Q: One leucine on a strand of the bacterial co-chaperonin GroES meets two helices of a 77-residue minibinder.

The target is: MNVRPIDERVLLKVVEKDEKSAGGIIIPDTVNKERPQVGEVIALGDDIVNKDLERKPLSQIVSVGDQVLFAKYGGTEVTVDDEDYLLVNRTDILGVLEK

The starting binder is: SAEEIEQAERRRRAANMKEFLSEALQPEFDTEYSIETRMEMGRALQKRMEIEGVDDPEAKRMLAAYMAKVEAQAAAQ

Folding the sequences together gives this model.
């Protein structure tokens, strides 16, 4: 499966952060879908290189495989091969979770 | 202009952070994620602000309050 986001969009797979950590916590699927959630970065969109912009390229703030905290507003659900993903904008990524 | 684009992005980033923090400061949020995860979320926000800046005093105040809350909860564990 190859989905390449365009512009500075990022493809995420929503994960239950604590379900994947040591000890595991089971969180009902429907409870956390309406709030900012944790997602795994599956694919990155374009680095926008503009000499007039003073900000880091997208690939310097996130990497494929990172777990990120994201805001749900502005994101779009995408289904590929029966798997659900979210397509979010750079500004919807609040931060990278580091272990 | 590039300056206008960058400022609009900074404002949207701050708004998104405040929206998250407004919910994260509610007691109901404490039952949705472990204390470890909530600490990691706070650190992620701090680092994001350091990397690309957030010039929004309210967002900074809310993040400080969030960190104070989760640090106190972690110390009580």
């Amino acid at each position: 499966m190859n989905v390449r986001p365009i512009d500075e969009r990022v493809l995420l797979k929503v994960v239950e952060k604590d379900e994947k950590s040591a000890g595991g916590i089971i969180i009902p699927d429907t409870v956390n879908k309406e709030r900012p959630q944790v997602g795994e970065v599956i694919a990155l969109g374009d680095d926008i290189v503009n000499k007039d912009l003073e900000r880091k390229p997208l690939s310097q703030i996130v990497s494929v495989g990172d777990q990120v905290l994201f805001a749900k507003y502005g994101g779009t659900e995408v289904t590929v091969d029966d798997e659900d993903y979210l397509l979010v904008n750079r500004t919807d990524i609040l931060g990278v979770l580091e272990k | 202009s590039a300056e206008e684009i960058e400022q609009a992005e900074r404002r949207r980033r701050a708004a998104n952070m405040k929206e998250f923090l407004s919910e994260a400061l509610q007691p109901e949020f404490d039952t949705e994620y472990s204390i470890e995860t909530r600490m990691e979320m706070g650190r992620a926000l701090q680092k994001r602000m350091e990397i690309e800046g957030v010039d929004d005093p309210e967002a900074k105040r809310m993040l400080a309050a969030y960190m104070a809350k989760v640090e106190a909860q972690a110390a009580a564990q």

How do they fit together?

A: That leucine is target L94. Binder F20 on helix 1 and L45 on helix 3 rest against it and target L69, while binder E9, K47 and E52 form salt bridges with target R55, E98 and R90. All structures and binding effects here are computed, with none measured. Each variant is compared with the best design so far, called the reference.

Q: True or false: the A2→M + E52→W variant and the start are predicted to bind about equally?

A: False; predicted binding is worse, so the start remains the reference. On helix 3, W52 gives up the bridge to target R90 and lies against target I61. On helix 1, M2 loses alanine's contact with target D52. The lost charge pair may matter, but neither swap is tested alone.

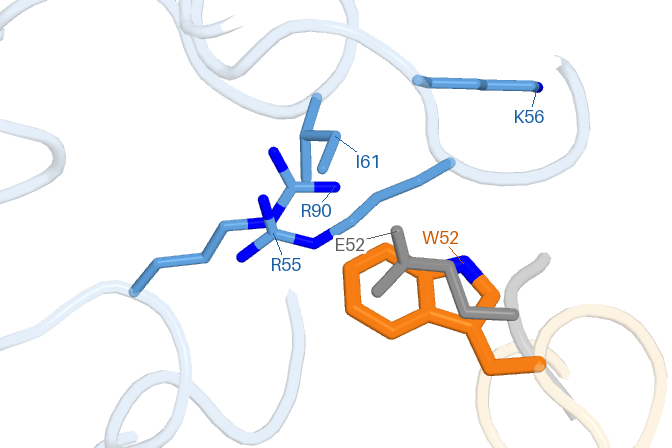
E52→W near target R55, K56, I61 and R90, with the old side chain gray, the new one orange and target residues blue. Throughout, dashed lines are the polar contacts of just the one model drawn; some don't hold up in repeat predictions, and the text doesn't count them.

Q: Briefly, what is the expected effect of E28→M?

A: It is expected to diminish binding sharply and is dropped. E28, on helix 2, has no stable contact with the target, and the variant cannot be placed on GroES with confidence. The contacts do not explain this result.

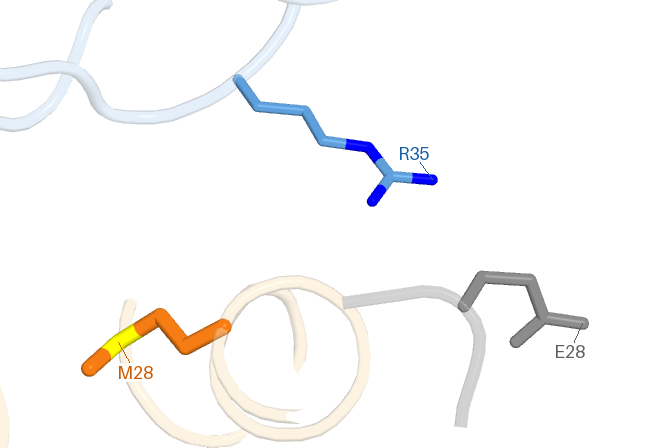
E28→M, overlaid on the earlier design's pose, near target R35.

Q: Is the E6→L + R48→N variant predicted to bind less well than the reference?

A: No, it is predicted to bind better and becomes the reference. On helix 1, E6 sits near the similarly charged target E54, whereas L6 leans on target R55. On helix 3, N48 keeps contact with target L94 and adds G95, shedding arginine's closeness to target R90 and its hydrogen bond to the I93 backbone.

Binder R13 now bonds to the backbones of target R90 and I93, bringing its own charge near R90, and binder I51 leaves target K56. Reduced repulsion may help, though the credit belongs to the pair.

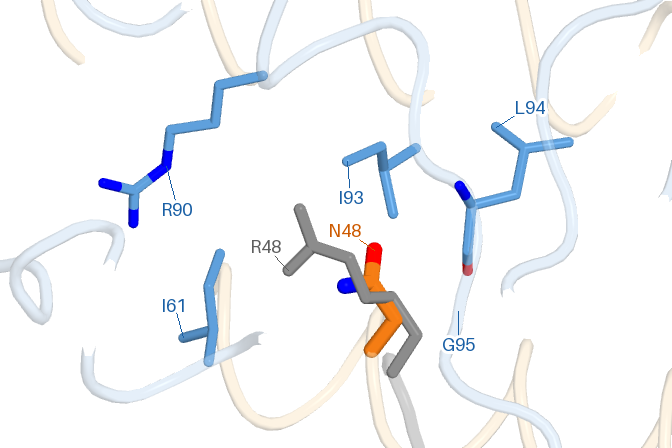
R48→N among target R90, I93, L94 and G95.

Q: What verdict does E23→D + E32→R get?

A: Neutral; modelled binding is flat, and neither is kept. Both glutamates lie near the negative target E34. D23, on helix 1, pairs with target K72. R32, on helix 2, trades a bridge to target K17 for one to E34, but approaches the positive K72. These changes may offset each other.

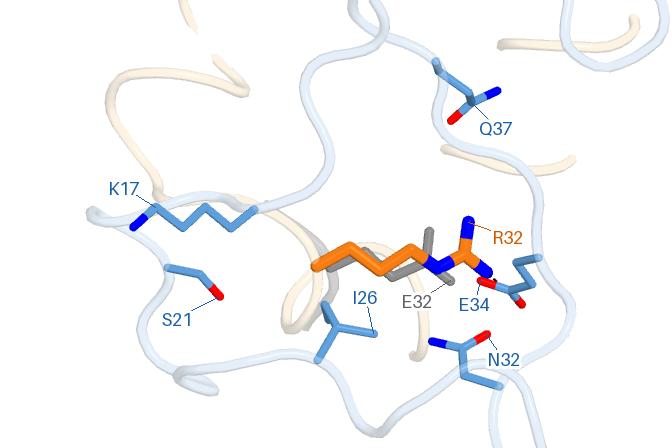
E32→R near target K17, E34 and Q37.

Q: Would F29→E + Y33→W be a gain or a loss?

A: Neither, by prediction, so the reference stands. On helix 2, E29 loses only phenylalanine's glancing touch with target Q37. In the following loop, W33 lies against target K17 and V38 just as tyrosine does, so the larger ring finds no new partner.

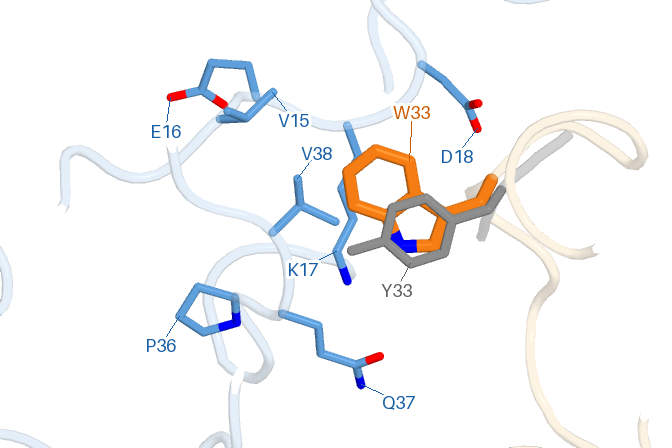
Y33→W beside target K17, Q37 and V38.

Q: How do you read L45→F + E52→F, as a gain or a loss?

A: Seemingly a large loss in computed binding, and both helix 3 swaps are dropped. F45 still meets target L69 and L94, while F52 exchanges the bridge to target R90 for contact with I61. Binder N48 gains a bond to the target L94 backbone but leaves G95, binder A44 leaves target V96, and binder E32 loses its bridge to target K17.

The rings may displace the helix. Both variants with an aromatic at 52 fare worse, though each carries a second swap.

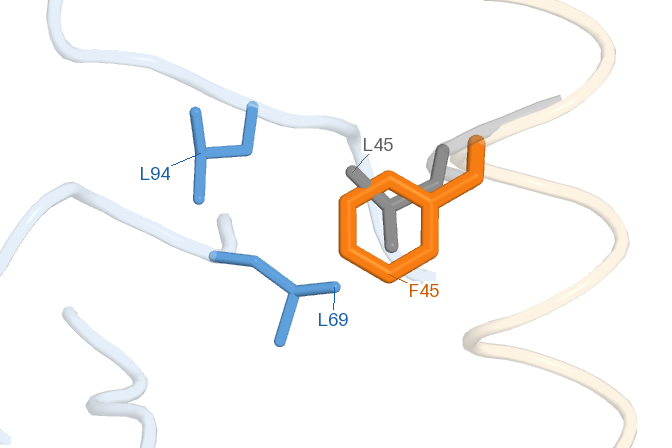
L45→F against target L69 and L94.

Q: True or false: E32→D leaves predicted binding about the same?

A: True, and it is not kept. The shorter aspartate only grazes target K17, losing that salt bridge and the contact with target E34. It also escapes E34's like charge, which may compensate.

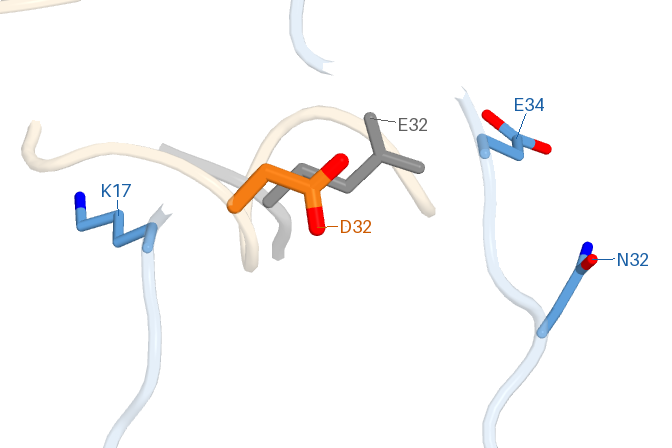
E32→D near target K17, N32 and E34.

Q: What effect is expected from L6→E + M17→L?

A: Essentially none, so the reference stays. On helix 1, E6 contacts target L53 in place of R55, and L17 settles against target L94, which methionine only brushes. Binder R13 loses both backbone bonds and nears the positive target R55. Either the effects cancel, or L6 contributes little by itself.

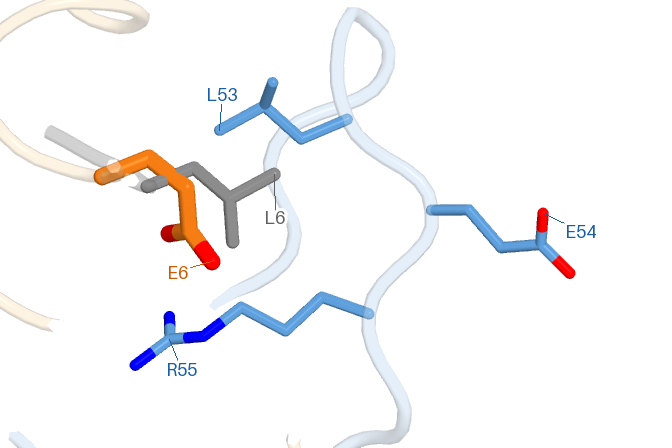
L6→E beside target L53, E54 and R55.

Q: Does the R12→K variant bind less well in the model?

A: No, it is modelled to bind just as well, and R12 stays. At this helix 1 position, either side chain merely skims target T91 and D92, and the positive charge is preserved.

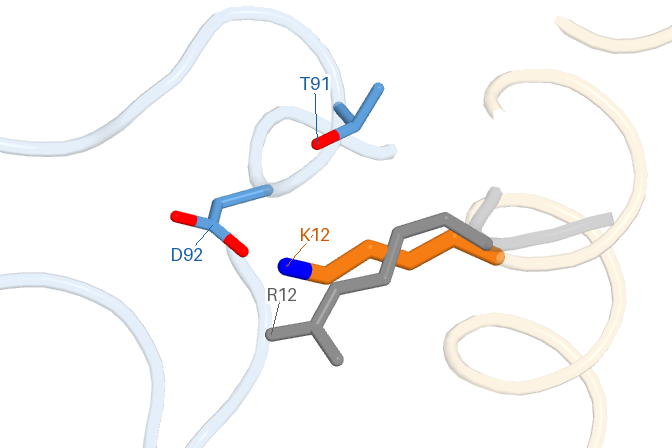
R12→K near target T91 and D92.

Q: What is the verdict on T31→W?

A: Neutral; predicted binding is level, and the swap is set aside. Neither residue holds a contact from this spot on helix 2. Binder S34 picks up target K20, without evident benefit.

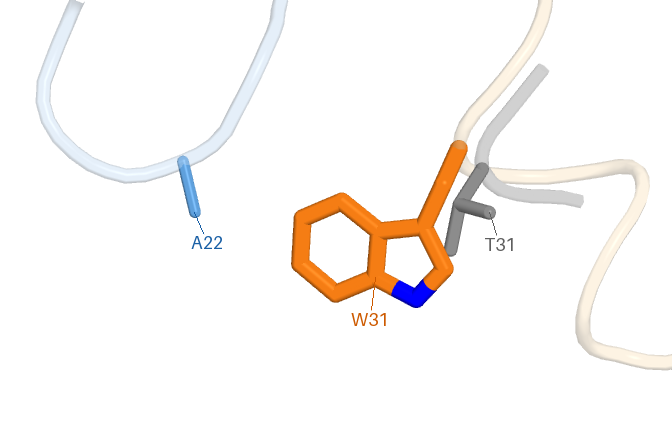
T31→W near target A22.

Q: Is E32→G + N48→Q a gain or a loss?

A: Neither is predicted, leaving the reference unchanged. G32 gives up the contacts with target K17 and E34, while Q48 lies against target L94 and G95 as asparagine does. This suggests that the K17 bridge is dispensable.

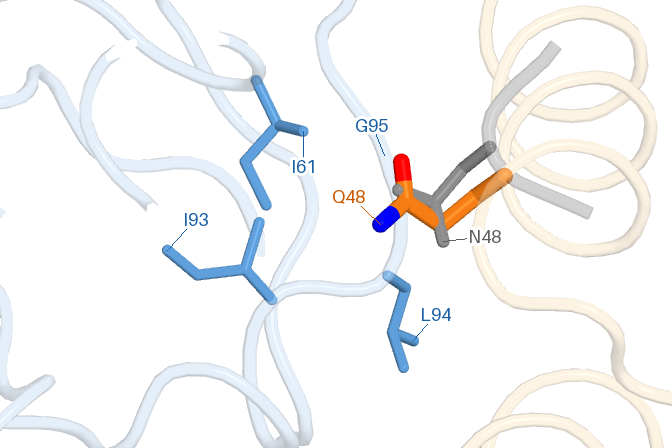
N48→Q among target I61, I93, L94 and G95.

Q: In your view, which way does R13→Y + N48→H go?

A: Seemingly a wash in computed binding, so neither carries forward. On helix 1, Y13 keeps the bond to the target R90 backbone and the contact with T91, and rests against R90 without arginine's like charge. It loses the bond to the target I93 backbone, but H48 makes one while touching I93, L94 and G95. That bond in effect changes hands, which may explain the tie.

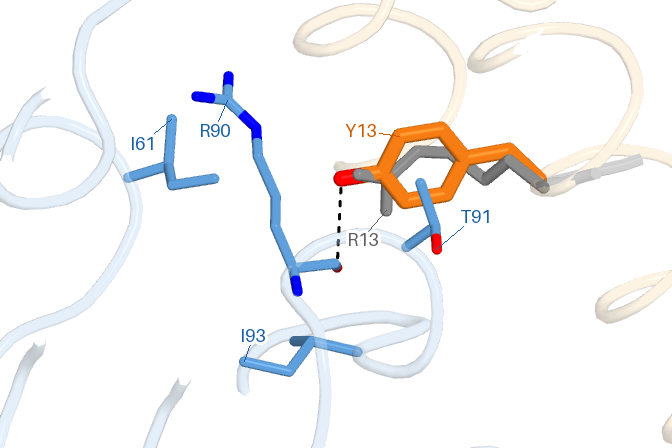
R13→Y beside target R90, T91 and I93.

Q: True or false: the L45→I + K47→R variant and the reference are expected to bind about equally?

A: False; the variant is expected to bind better and becomes the reference. I45 keeps target L69 but releases L94. R47 retains lysine's bridge to target E98, lies along that residue and adds a hydrogen bond to the target V96 backbone. Binder E40 gains contact with target L97 and a bond to the E98 backbone, and binder R13 settles against target R90.

Arginine's longer reach and extra hydrogen-bond donors plausibly secure helix 3 along the end of the target chain, but the two swaps are not separated.

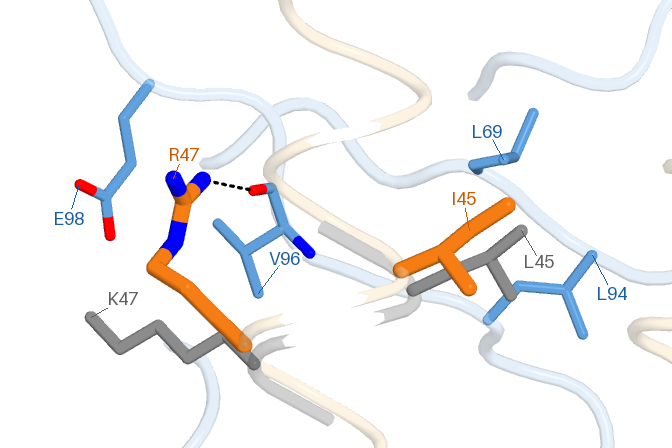
L45→I + K47→R with target L69, L94, V96 and E98.

Q: What should be expected of F29→Y?

A: No real effect on binding is expected, and F29 stays. Phenylalanine has no lasting contact in this reference, and tyrosine only just reaches target Q37. Binder E23 loses a bridge to target K72 at no apparent cost.

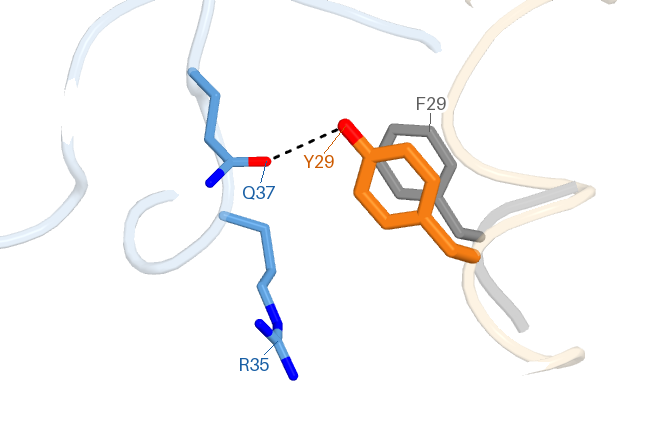
F29→Y near target R35 and Q37.

Q: Is the R13→L variant predicted to bind less well?

A: No, predicted binding improves, making it the reference. R13 bonds to the backbones of target R90 and I93, but holds a positive charge near R90. L13 gives up those bonds and the R90 contact, keeps target T91 and reaches L94. Binder M17 also closes on L94, and binder N48 bonds to the target I93 and L94 backbones.

This swap earns the credit alone. The tyrosine variant also removes the charge without a gain, so leucine's fit against L94, with N48 satisfying the backbone, seems a likelier reason than charge relief alone.

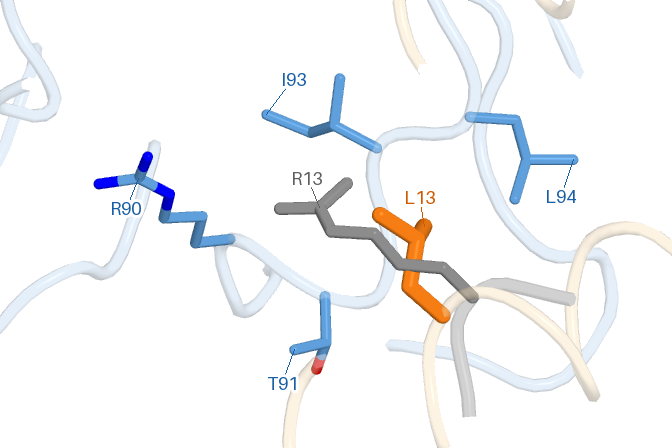
R13→L among target R90, T91, I93 and L94.

Q: What verdict would you give E32→T?

A: Neutral; modelled binding is flat, and E32 stays. Threonine reduces the bridge with target K17 to a faint touch. No variant at this position shifts the prediction appreciably.

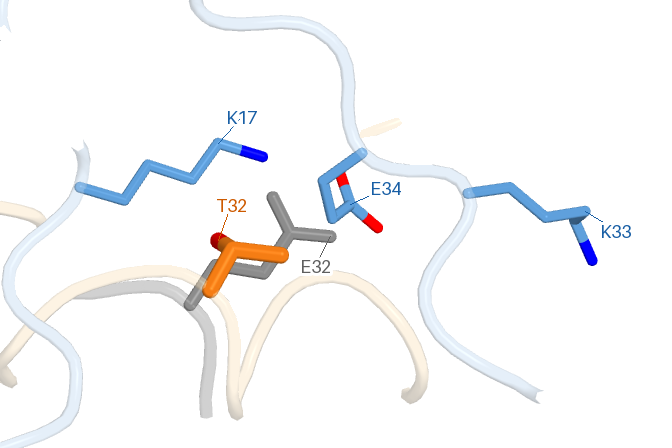
E32→T near target K17, K33 and E34.

Q: Which design is best overall?

A: The one carrying E6→L + R13→L + L45→I + K47→R + R48→N. It is predicted to bind far better than the start, and its interface is modelled with confidence.

Its sequence is: SAEEILQAERRRLAANMKEFLSEALQPEFDTEYSIETRMEMGRAIQRNMEIEGVDDPEAKRMLAAYMAKVEAQAAAQ

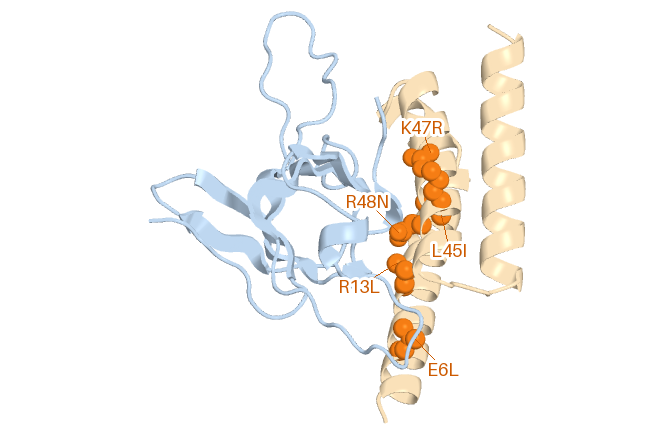
The whole final complex, with the target pale blue, the binder pale orange and side chains that differ from the start as orange spheres.

Q: What does this target want from a binder?

A: The predictions favor nonpolar side chains from helices 1 and 3 over the target's strands. Binder L13, M17 and F20 cover target L94; binder F20, M41 and I45 cover target L69; and the small binder A44 fits against target G95 to L97. Only L13 has support from an isolated swap.

Around that core, they favor polar groups that reach the target backbone: binder N16 to T91, N48 to I93 and L94, R47 to V96, and E40 to E98. Binder E9, R47 and E52 supply opposite charges for target R55, E98 and R90.

They argue against arginine at 13, methionine at 28 and, with less certainty about the individual swaps, aromatic rings at 45 and 52. The changes tried at binder positions 12, 23, 29 and 31 to 33 bring no predicted benefit.